# A helical minibinder against an alphaproteobacterial acyl carrier protein

The target is an acyl carrier protein from Alphaproteobacteria.

Target sequence: MAIADVNDILFKLSGIAAEHFGVAGLQLRESTTAADVPGWDSIAHIQLMLRVEEEFGIRFKTVEIGGVQNVGELARRVMDHLRQ

Starting binder, 94 residues: SEEDADELEEEMEEFVEEAMEEAKELGFPDDQLQFLYNLMKDAGKKFKRLIKKGKIGKARELLRRFIRALRRYLRRARDEYDEELDEDDDDDDD

A model of the two together, with the target as the first chain:
């Protein structure tokens, strides 16, 4: 189920982001943007994307690191890489 | 101190120049260069605001985070662009 896959990725991303930003209990949704999360500036975004690579065992292309506008896009890019 | 602020500003400027040069040498497409420029511009604005407010310790922390993140980013980009293919050894003749 694509929805179940997205929710699983969102759950894992939430754990990663909570640790990364130090926000206990952070729950990411597809519509969540960097502006919604304290500390998610451009520098933290690069670091988060690299952490996501480690946690999922994937490798983003350089353009993907700069192109993500919300968590839904991030989750879809993760799913795409996992299917490869 | 004022000298610490001047040194941090110089370090920031030098690193930005070096990072942009490396990105150009790696062959970043224009849209990726623009992303990098915008990232540096946003970090630079926060950095200058901290310096102007006399928050030198926070400015130093921001600079170190910026350098660490960008070096990891550029190293990974180098691997991406340099590692396109192995090659052939060209010396199988004579």
């Amino acid at each position: 189920m694509a929805i179940a896959d997205v929710n699983d990725i969102l759950f894992k991303l939430s754990g990663i982001a909570a640790e990364h930003f130090g926000v206990a209990g952070l729950q990411l949704r597809e519509s969540t943007t960097a502006a919604d999360v304290p500390g998610w500036d451009s520098i933290a975004h690069i670091q988060l994307m690299l952490r996501v690579e480690e946690e999922f065992g994937i490798r983003f292309k350089t353009v993907e690191i700069g192109g993500v506008q919300n968590v839904g896009e991030l989750a879809r890019r993760v799913m795409d890489h996992l299917r490869q | 101190s004022e000298e610490d602020a001047d040194e941090l500003e110089e370090e920031m400027e030098e690193f930005v120049e070096e990072a942009m040069e490396e990105a150009k040498e790696l062959g970043f497409p224009d849209d990726q260069l623009q992303f990098l420029y915008n990232l540096m511009k946003d970090a630079g604005k926060k950095f200058k605001r901290l310096i102007k407010k006399g928050k030198i310790g926070k400015a130093r922390e921001l600079l170190r985070r910026f350098i660490r993140a960008l070096r990891r980013y550029l190293r990974r980009a180098r691997d991406e662009y340099d590692e396109e293919l192995d090659e052939d050894d060209d010396d199988d003749d004579d």

The structures described here, and the verdicts on binding drawn from them, are computed predictions, not measurements.

## Helix 3 at I43 and T62, and the start of helix 2

The first candidate carried two changes on the binder's third helix, F66N and E80L. In the starting design, F66 packed against the target's I43. E80 lay against the target's K61 and hydrogen-bonded to T62, both to its backbone and to its side chain. The binder bearing F66N and E80L was predicted to stick to the target worse than the starting design, which stayed the parent. N66 still rested on I43, and the binder's A43 joined it there, but L80 kept only slight contact with R59 and F60. Leucine cannot make the side-chain hydrogen bonds that glutamate made to T62, which may be part of the cost; the two changes were not separated.

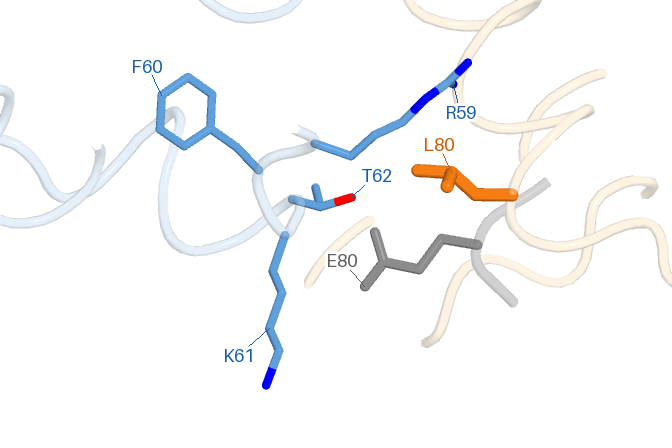
Close-up of E80L, with the old side chain in gray, the new one in orange and the target's R59, F60, K61 and T62 in blue. These views use one predicted model apiece and draw its polar contacts as dashes; the text goes by what most predictions agree on, which may be fewer bonds.

The next candidate made one change, Q32A, on helix 2, where the binder's Q32 packed against the target's V63. With Q32A on the binder, predicted binding went up versus the parent, and this design became the new parent. A32 itself only grazed T62 and V63, while the neighboring F35 gained packing on the target's I46. A plausible reading is that a small, nonpolar residue suits this greasy patch better than a polar amide.

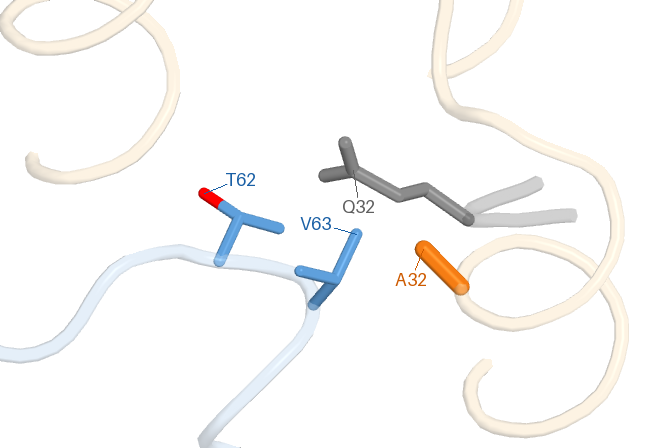
Q32A on the binder, beside the target's T62 and V63.

## The D41–S42 corner and the L50 contact

D42H and R72H came together in the next candidate. D42, on helix 2, brushed the target's S42, and R72, on helix 3, packed on the target's L50. The pair was predicted to leave the binder's hold on the target much looser than the parent's, so the parent was kept. Both histidines held the contacts of the residues they replaced, so the contacts do not explain the size of the drop.

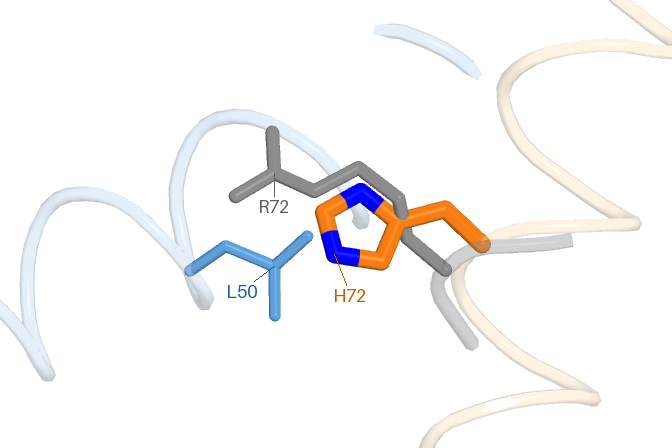
R72H on the binder, beside the target's L50.

K46I and A77I were tried next. K46, on helix 2, formed a salt bridge with the target's D41; A77, on helix 3, packed on T62. The affinity of the K46I and A77I variant for the target was predicted to decrease sharply, and the parent stayed in place. The model gave no trustworthy placement for either isoleucine. An uncharged side chain cannot pair with D41, which probably hurt, but the share owed to A77I is unknown.

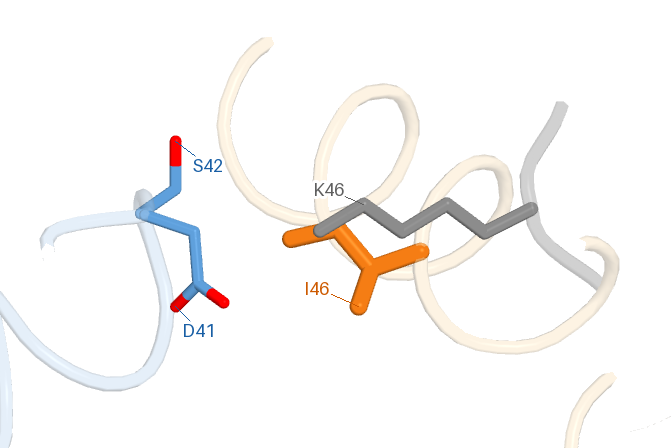
K46I on the binder, near the target's D41 and S42.

## E80 and L70 on helix 3

E80D tested the acid at position 80 by itself. In the parent, E80 packed on the target's K61 and T62 and hydrogen-bonded to both the backbone and the side chain of T62. The binder bearing E80D was predicted to stick to the target far worse than the parent, which was retained. D80 kept the hydrogen bond to the T62 backbone and picked up a salt bridge with R59, but lost the packing and the bond to the T62 side chain. Aspartate carries the same charge on a shorter side chain, so reach, more than charge, seems to be what was missing.

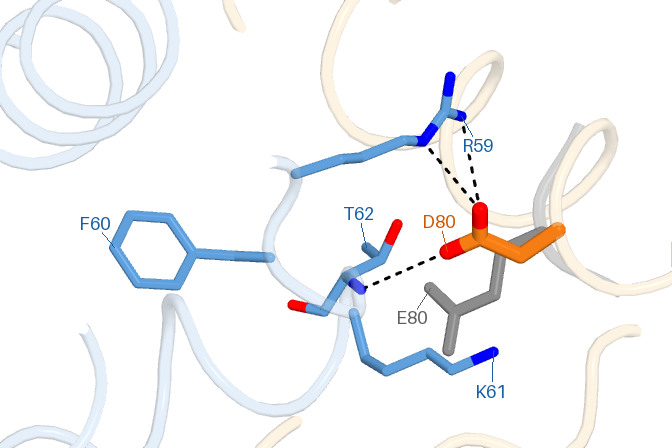
E80D on the binder, with the target's R59, F60, K61 and T62.

L70K altered a residue on the inner stretch of helix 3 that made only light contact with the target's I46. With L70K on the binder, predicted binding went down steeply versus the parent, and the parent did not change. The new lysine could not be placed with confidence. A positive charge near a hydrophobic isoleucine is a likely source of trouble.

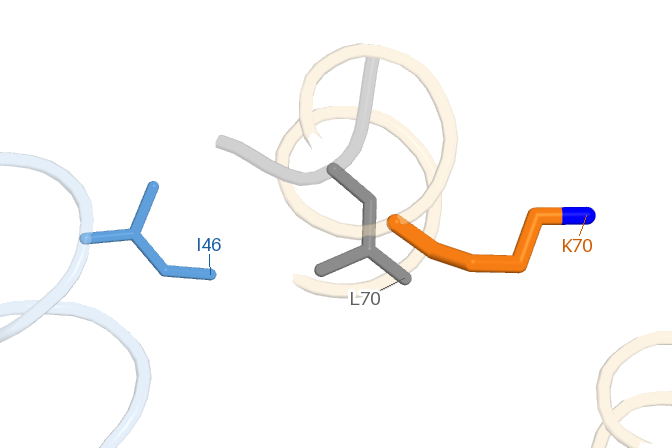
L70K on the binder, near the target's I46.

## F35, R76 and the neighbors of Y73

The next candidate combined F35K on helix 2 with R76V on helix 3. F35 packed on the target's H45, I46 and G66. R76 packed on L50, formed a salt bridge with E53 and hydrogen-bonded to the backbone of F60, although it also sat close to the like-charged R59. F35K and R76V together were predicted to leave the hold on the target far looser than before, and the parent was kept. Neither new side chain had a dependable position. Valine cannot replace the charge pairing with E53, a probable loss, but the pair does not show which change did more harm.

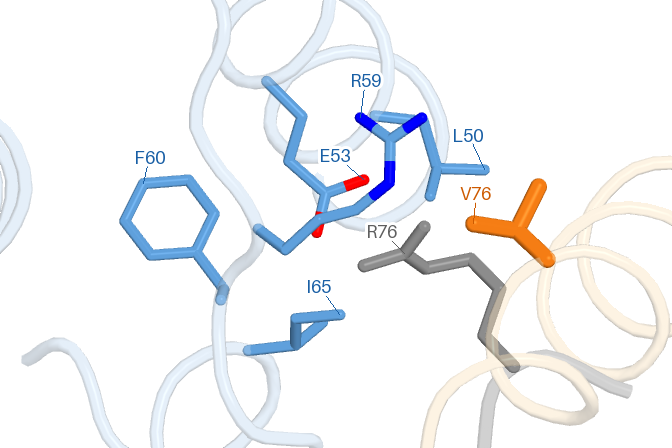
R76V on the binder, with the target's L50, E53, R59, F60 and I65.

R72M and E80Y followed, both on helix 3. R72 packed on the target's L50, and E80 held K61 and T62 as before. The variant's affinity for the target was predicted to decrease greatly, leaving the parent unchanged. M72 still packed on L50 and Y80 on K61, but the contacts with T62 were gone. Losing the glutamate's hydrogen bonds may have mattered more than keeping surface contact, though R72M could also have contributed.

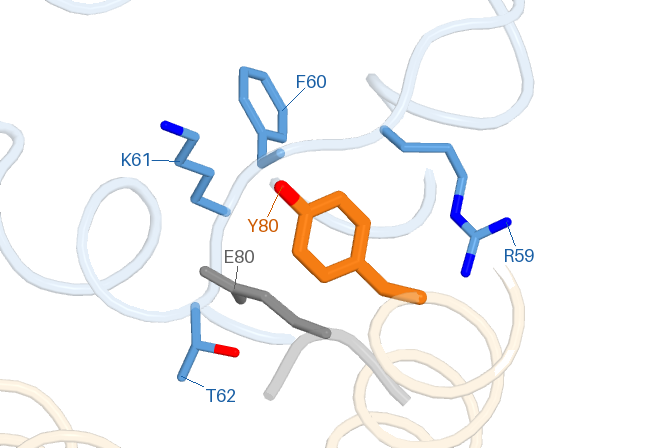
E80Y on the binder, with the target's R59, F60, K61 and T62.

F35L replaced the aromatic ring on helix 2 with a smaller hydrophobic side chain. The parent's F35 covered the target's H45, I46 and G66. The binder bearing F35L was predicted to stick to the target worse than the parent, which was kept. L35 still packed on G66 and gained V63, but gave up H45 and I46. The likeliest reason is that leucine has less bulk to spread across this patch.

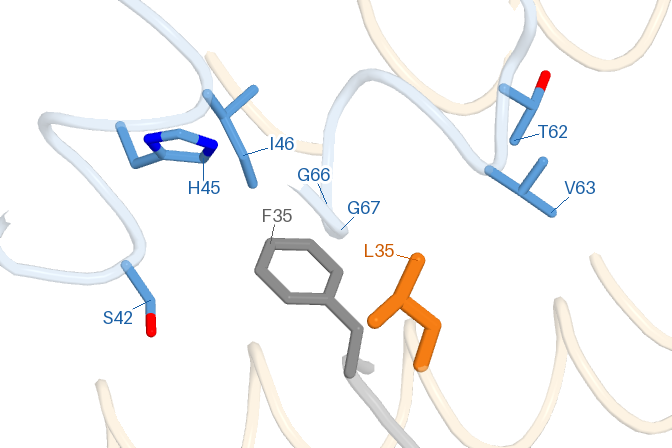
F35L on the binder, with the target's S42, H45, I46, T62, V63, G66 and G67.

R72V and Y73I changed two adjacent residues on helix 3. R72 packed on the target's L50; Y73 packed on I46, T62 and I65 and hydrogen-bonded to the T62 backbone. With both changes on the binder, predicted binding went down versus the parent, and the parent stood. V72 kept L50 and I73 kept I46 and I65, but position 73 lost T62 altogether, as did the binder's F28. R76 gained packing on I65. Isoleucine lacks tyrosine's hydroxyl and ring, which could account for the lost grip on T62, although the effect of R72V was not isolated.

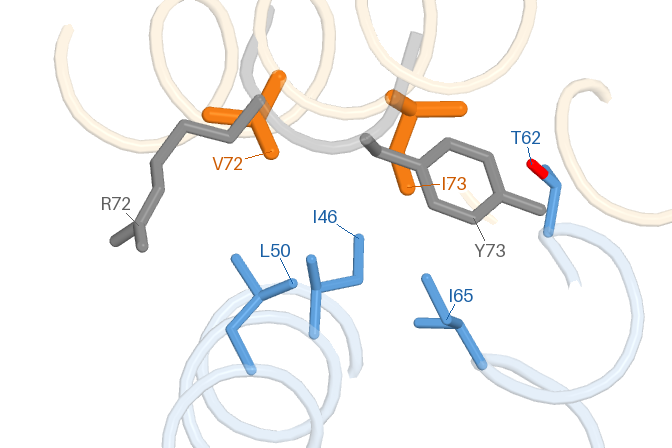
R72V and Y73I on the binder, with the target's I46, L50, T62 and I65.

## Helix 3 from L62 to E80

L70F and E80A were combined next. L70 touched the target's I46 lightly, and E80 held K61 and T62. The two changes were predicted to leave the binder's hold much looser than the parent's, and the parent remained. F70 packed on I46, but F35 lost that same residue. A80 merely skimmed R59, and Y73 lost both its packing on T62 and its hydrogen bond there, while A32 gained packing on T62. Alanine has neither the length nor the charge of glutamate, a likely part of the loss, but L70F may have added to it.

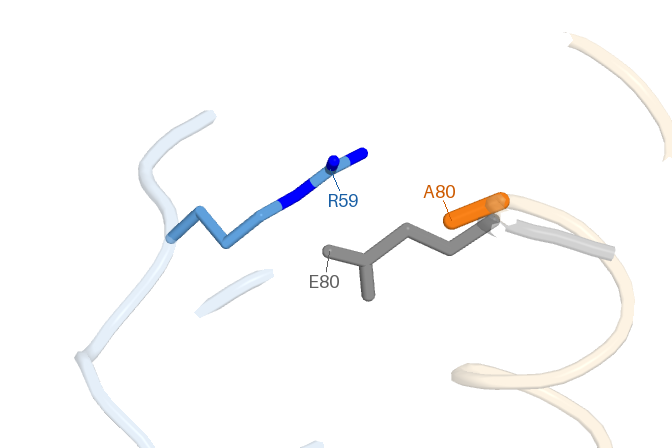
E80A on the binder, near the target's R59, with the old binder laid onto the new pose.

R76A tested the arginine position alone. R76 packed on the target's L50, bridged to E53 and hydrogen-bonded to the backbone of F60. The R76A variant's affinity for the target was predicted to decrease sharply, so the parent was unchanged. What remained at position 76 was a hydrogen bond from the binder's own backbone to R59. F28 lost its packing on T62, and Y73 its hydrogen bond there. Removing the positive charge opposite E53 is the simplest explanation.

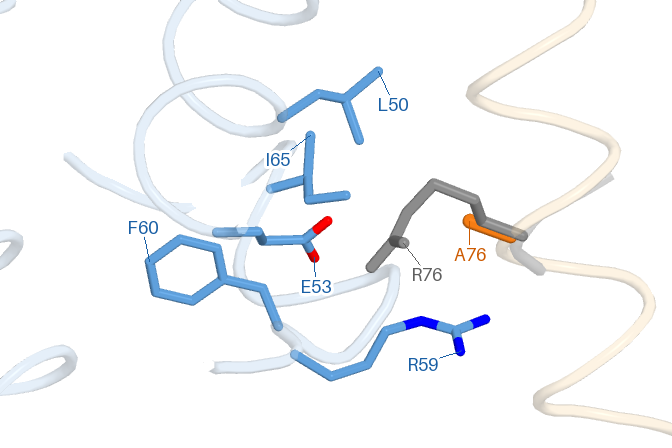
R76A on the binder, with the target's L50, E53, R59, F60 and I65.

F35Q and R76Y then changed both helices at once, replacing the ring over H45, I46 and G66 and the arginine paired with E53. The binder bearing F35Q and R76Y was predicted to stick to the target far worse than the parent, which was retained. Neither new residue settled into a reliable position. Glutamine is a polar substitute for a hydrophobic ring, a probable handicap, but its effect cannot be separated from that of R76Y.

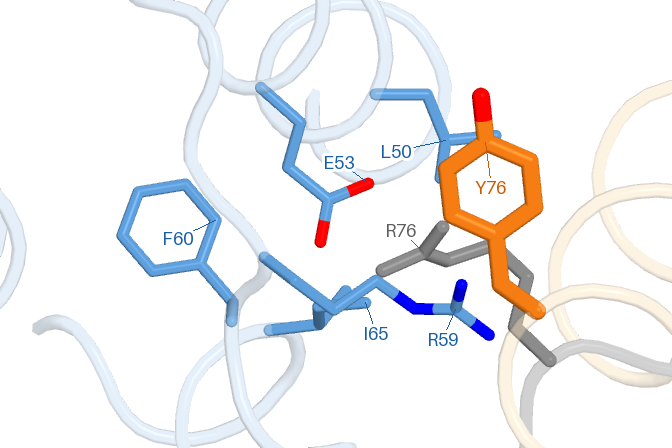
R76Y on the binder, with the target's L50, E53, R59, F60 and I65.

R72H, seen earlier alongside D42H, was now tried alone. The parent's R72 packed on the target's L50. With R72H on the binder, predicted binding again went down steeply versus the parent, which stayed. This time H72 held no lasting contact with the target. Histidine is shorter than arginine and less reliably charged, and either difference could matter. The result shows that R72H is enough for a large predicted loss without D42H.

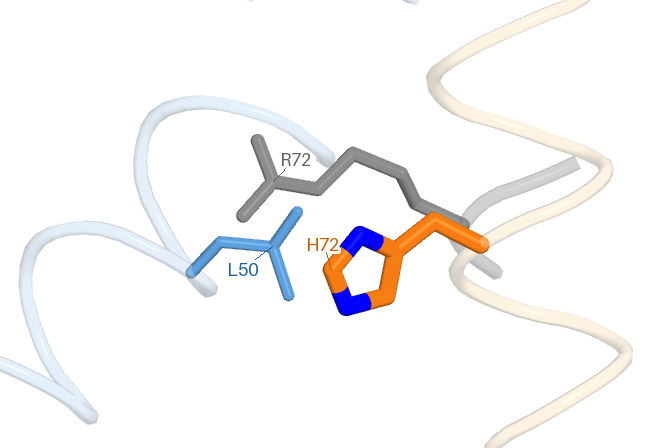
R72H on the binder, near the target's L50.

L62Y and R76Y were paired on helix 3. L62 lightly touched the target's I43, while R76 held L50, E53 and the F60 backbone. The pair was predicted to leave the hold on the target far looser than the parent's, and no change was carried forward. The model was unsure where either tyrosine belonged. The missing positive charge at position 76 is again a reasonable suspect, with the part played by L62Y unresolved.

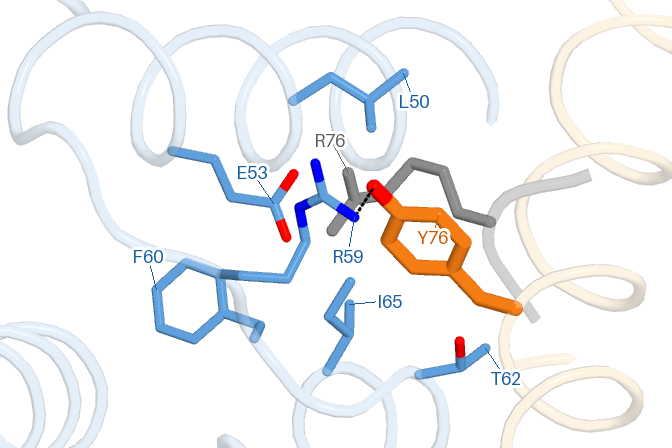
R76Y on the binder, with the target's L50, E53, R59, F60, T62 and I65.

## Acidic residues, then the I43–I46 surface

D42E and D79E each lengthened an acidic side chain by one carbon. D42, on helix 2, only brushed the target's S42; D79, on helix 3, barely met R59. The D42E and D79E variant's affinity for the target was predicted to increase, and it became the new parent. E42 packed on D41 and hydrogen-bonded to both the backbone and the side chain of S42, while E79 formed a salt bridge with R59. The extra reach likely helped, but the two contributions were not separated.

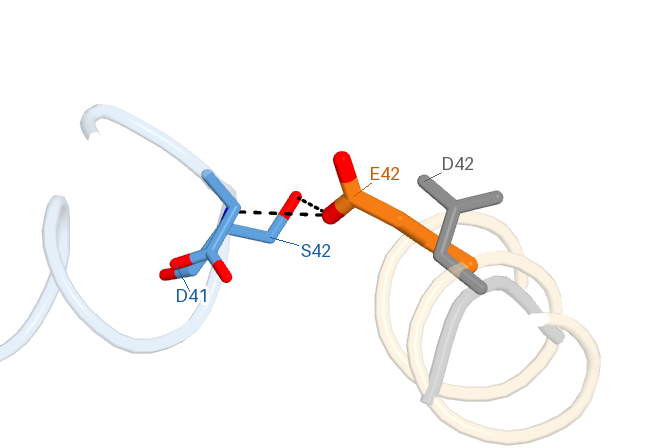
D42E on the binder, with the target's D41 and S42.

L39V on helix 2 and F66L on helix 3 trimmed two hydrophobic residues. L39 packed on the target's S42 and I46, and F66 on I43. The binder bearing both changes was predicted to stick to the target better than the parent, and it took over as parent. V39 and L66 kept those contacts. Nearby, R65 gained packing on I43 and a salt bridge with D41, while R76 lost its packing on L50. Smaller side chains may have let the surfaces fit together better, but which change mattered more is unknown.

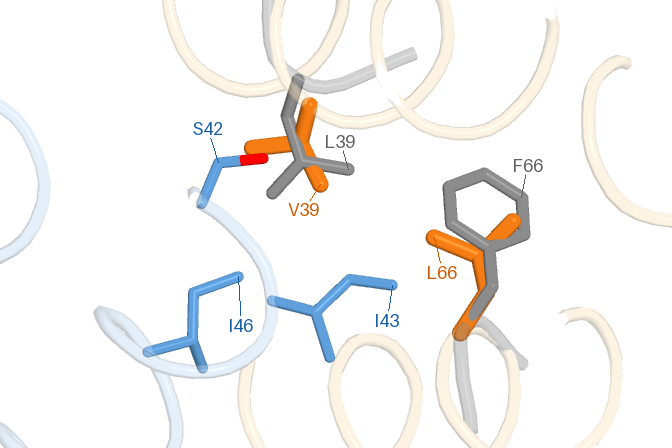
L39V and F66L on the binder, with the target's S42, I43 and I46.

## R76 opposite E53

R76Y was now tried alone on this newer parent. Here R76 packed on the target's E53 and I65, bridged to E53 and hydrogen-bonded to the F60 backbone, still close to R59. With R76Y on the binder, predicted binding went down versus the parent, which was kept. Y76 packed on L50, E53 and R59, hydrogen-bonded to E53, and made a hydrogen bond from its own backbone to R59; the binder's Y81 also gained T62. Even with these contacts, tyrosine lacks the charge to form a salt bridge with E53, the likely shortfall.

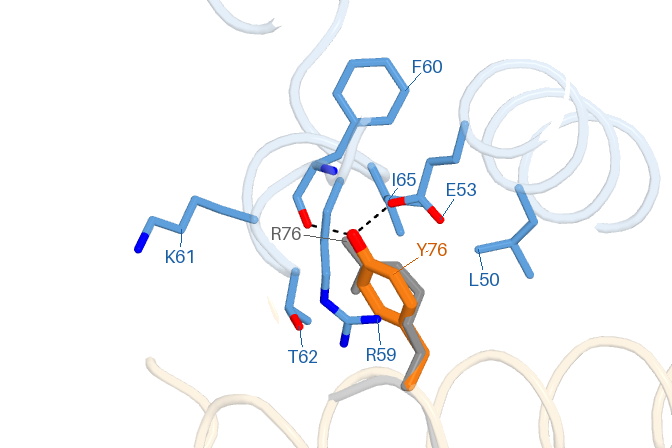
R76Y on the binder, with the target's L50, E53, R59, F60, K61, T62 and I65.

L26V and R76Y were tried together. L26, on helix 1, had no lasting contact with the target, and neither did V26. The two changes were predicted to leave the hold on the target looser than the parent's, so the parent stood. Y76 again packed on L50, E53 and R59 and hydrogen-bonded to E53, and A69 gained packing on I46. The lost charge at position 76 fits this result too; the contacts show no clear role for L26V.

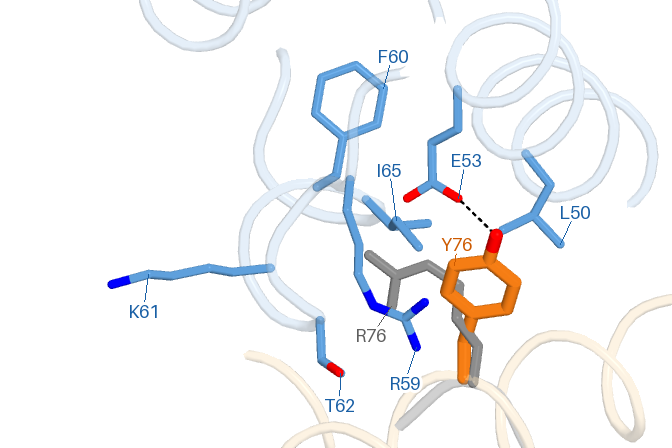
R76Y on the binder, in the candidate that also carried L26V, with the target's L50, E53, R59, F60, K61, T62 and I65.

## The best design

The best design overall was the parent carrying Q32A, D42E, D79E, L39V and F66L. It was predicted to bind far better than the starting design, and its modelled interface is confident.

Final binder: SEEDADELEEEMEEFVEEAMEEAKELGFPDDALQFLYNVMKEAGKKFKRLIKKGKIGKARELLRRLIRALRRYLRRAREEYDEELDEDDDDDDD

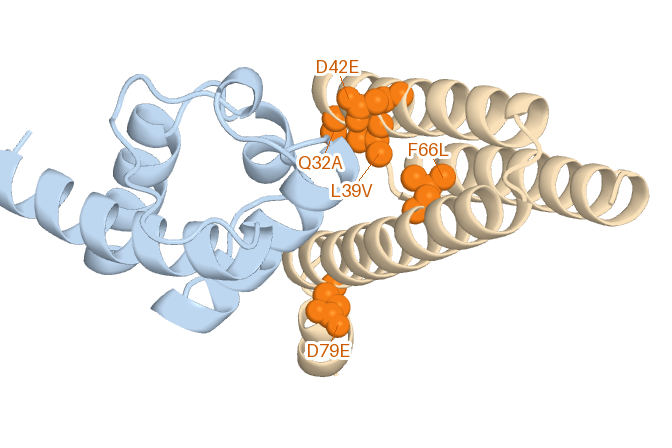
The whole final complex, with the target in pale blue, the binder in pale orange and the side chains that differ from the start as orange spheres.

## What this target wants from a binder

The predictions favor a hydrophobic center framed by well-matched charges. On helix 2, position 35 should stay phenylalanine, over H45, I46 and G66: leucine alone was predicted to be worse, and lysine and glutamine fell far behind in combinations. Small nonpolar residues look suitable at 32 and 39, and leucine at 66, although the evidence for V39 and L66 comes from one joint change. Y73 spans I46, T62 and I65 and is worth keeping, with the caution that Y73I was tried only alongside R72V.

Position 76 calls for arginine opposite E53. Alanine and tyrosine were each predicted to be worse on their own, and the combinations with valine or tyrosine agreed. R72 should also stay: histidine alone brought a large predicted loss, even though packing on L50 does not fully explain why. E80 needs both its charge and its length to hold K61 and T62. Aspartate alone was far worse, and leucine, tyrosine and alanine all appeared in losing combinations.

Around the edge, the predictions favor K46 and R65 facing D41, E42 reaching S42, and E79 facing R59. Support for these is more tentative, because the changes at 42, 46 and 79 came in pairs and R65 was never changed. E84, which bridges to K61 in the final model, was not tested either.

The main things to avoid are a charge at position 70 near I46, shortened acids where reach is needed, and the loss of arginine at 72 or 76. Retained contact is not sufficient reassurance: several candidates kept their packing and were still predicted to bind worse.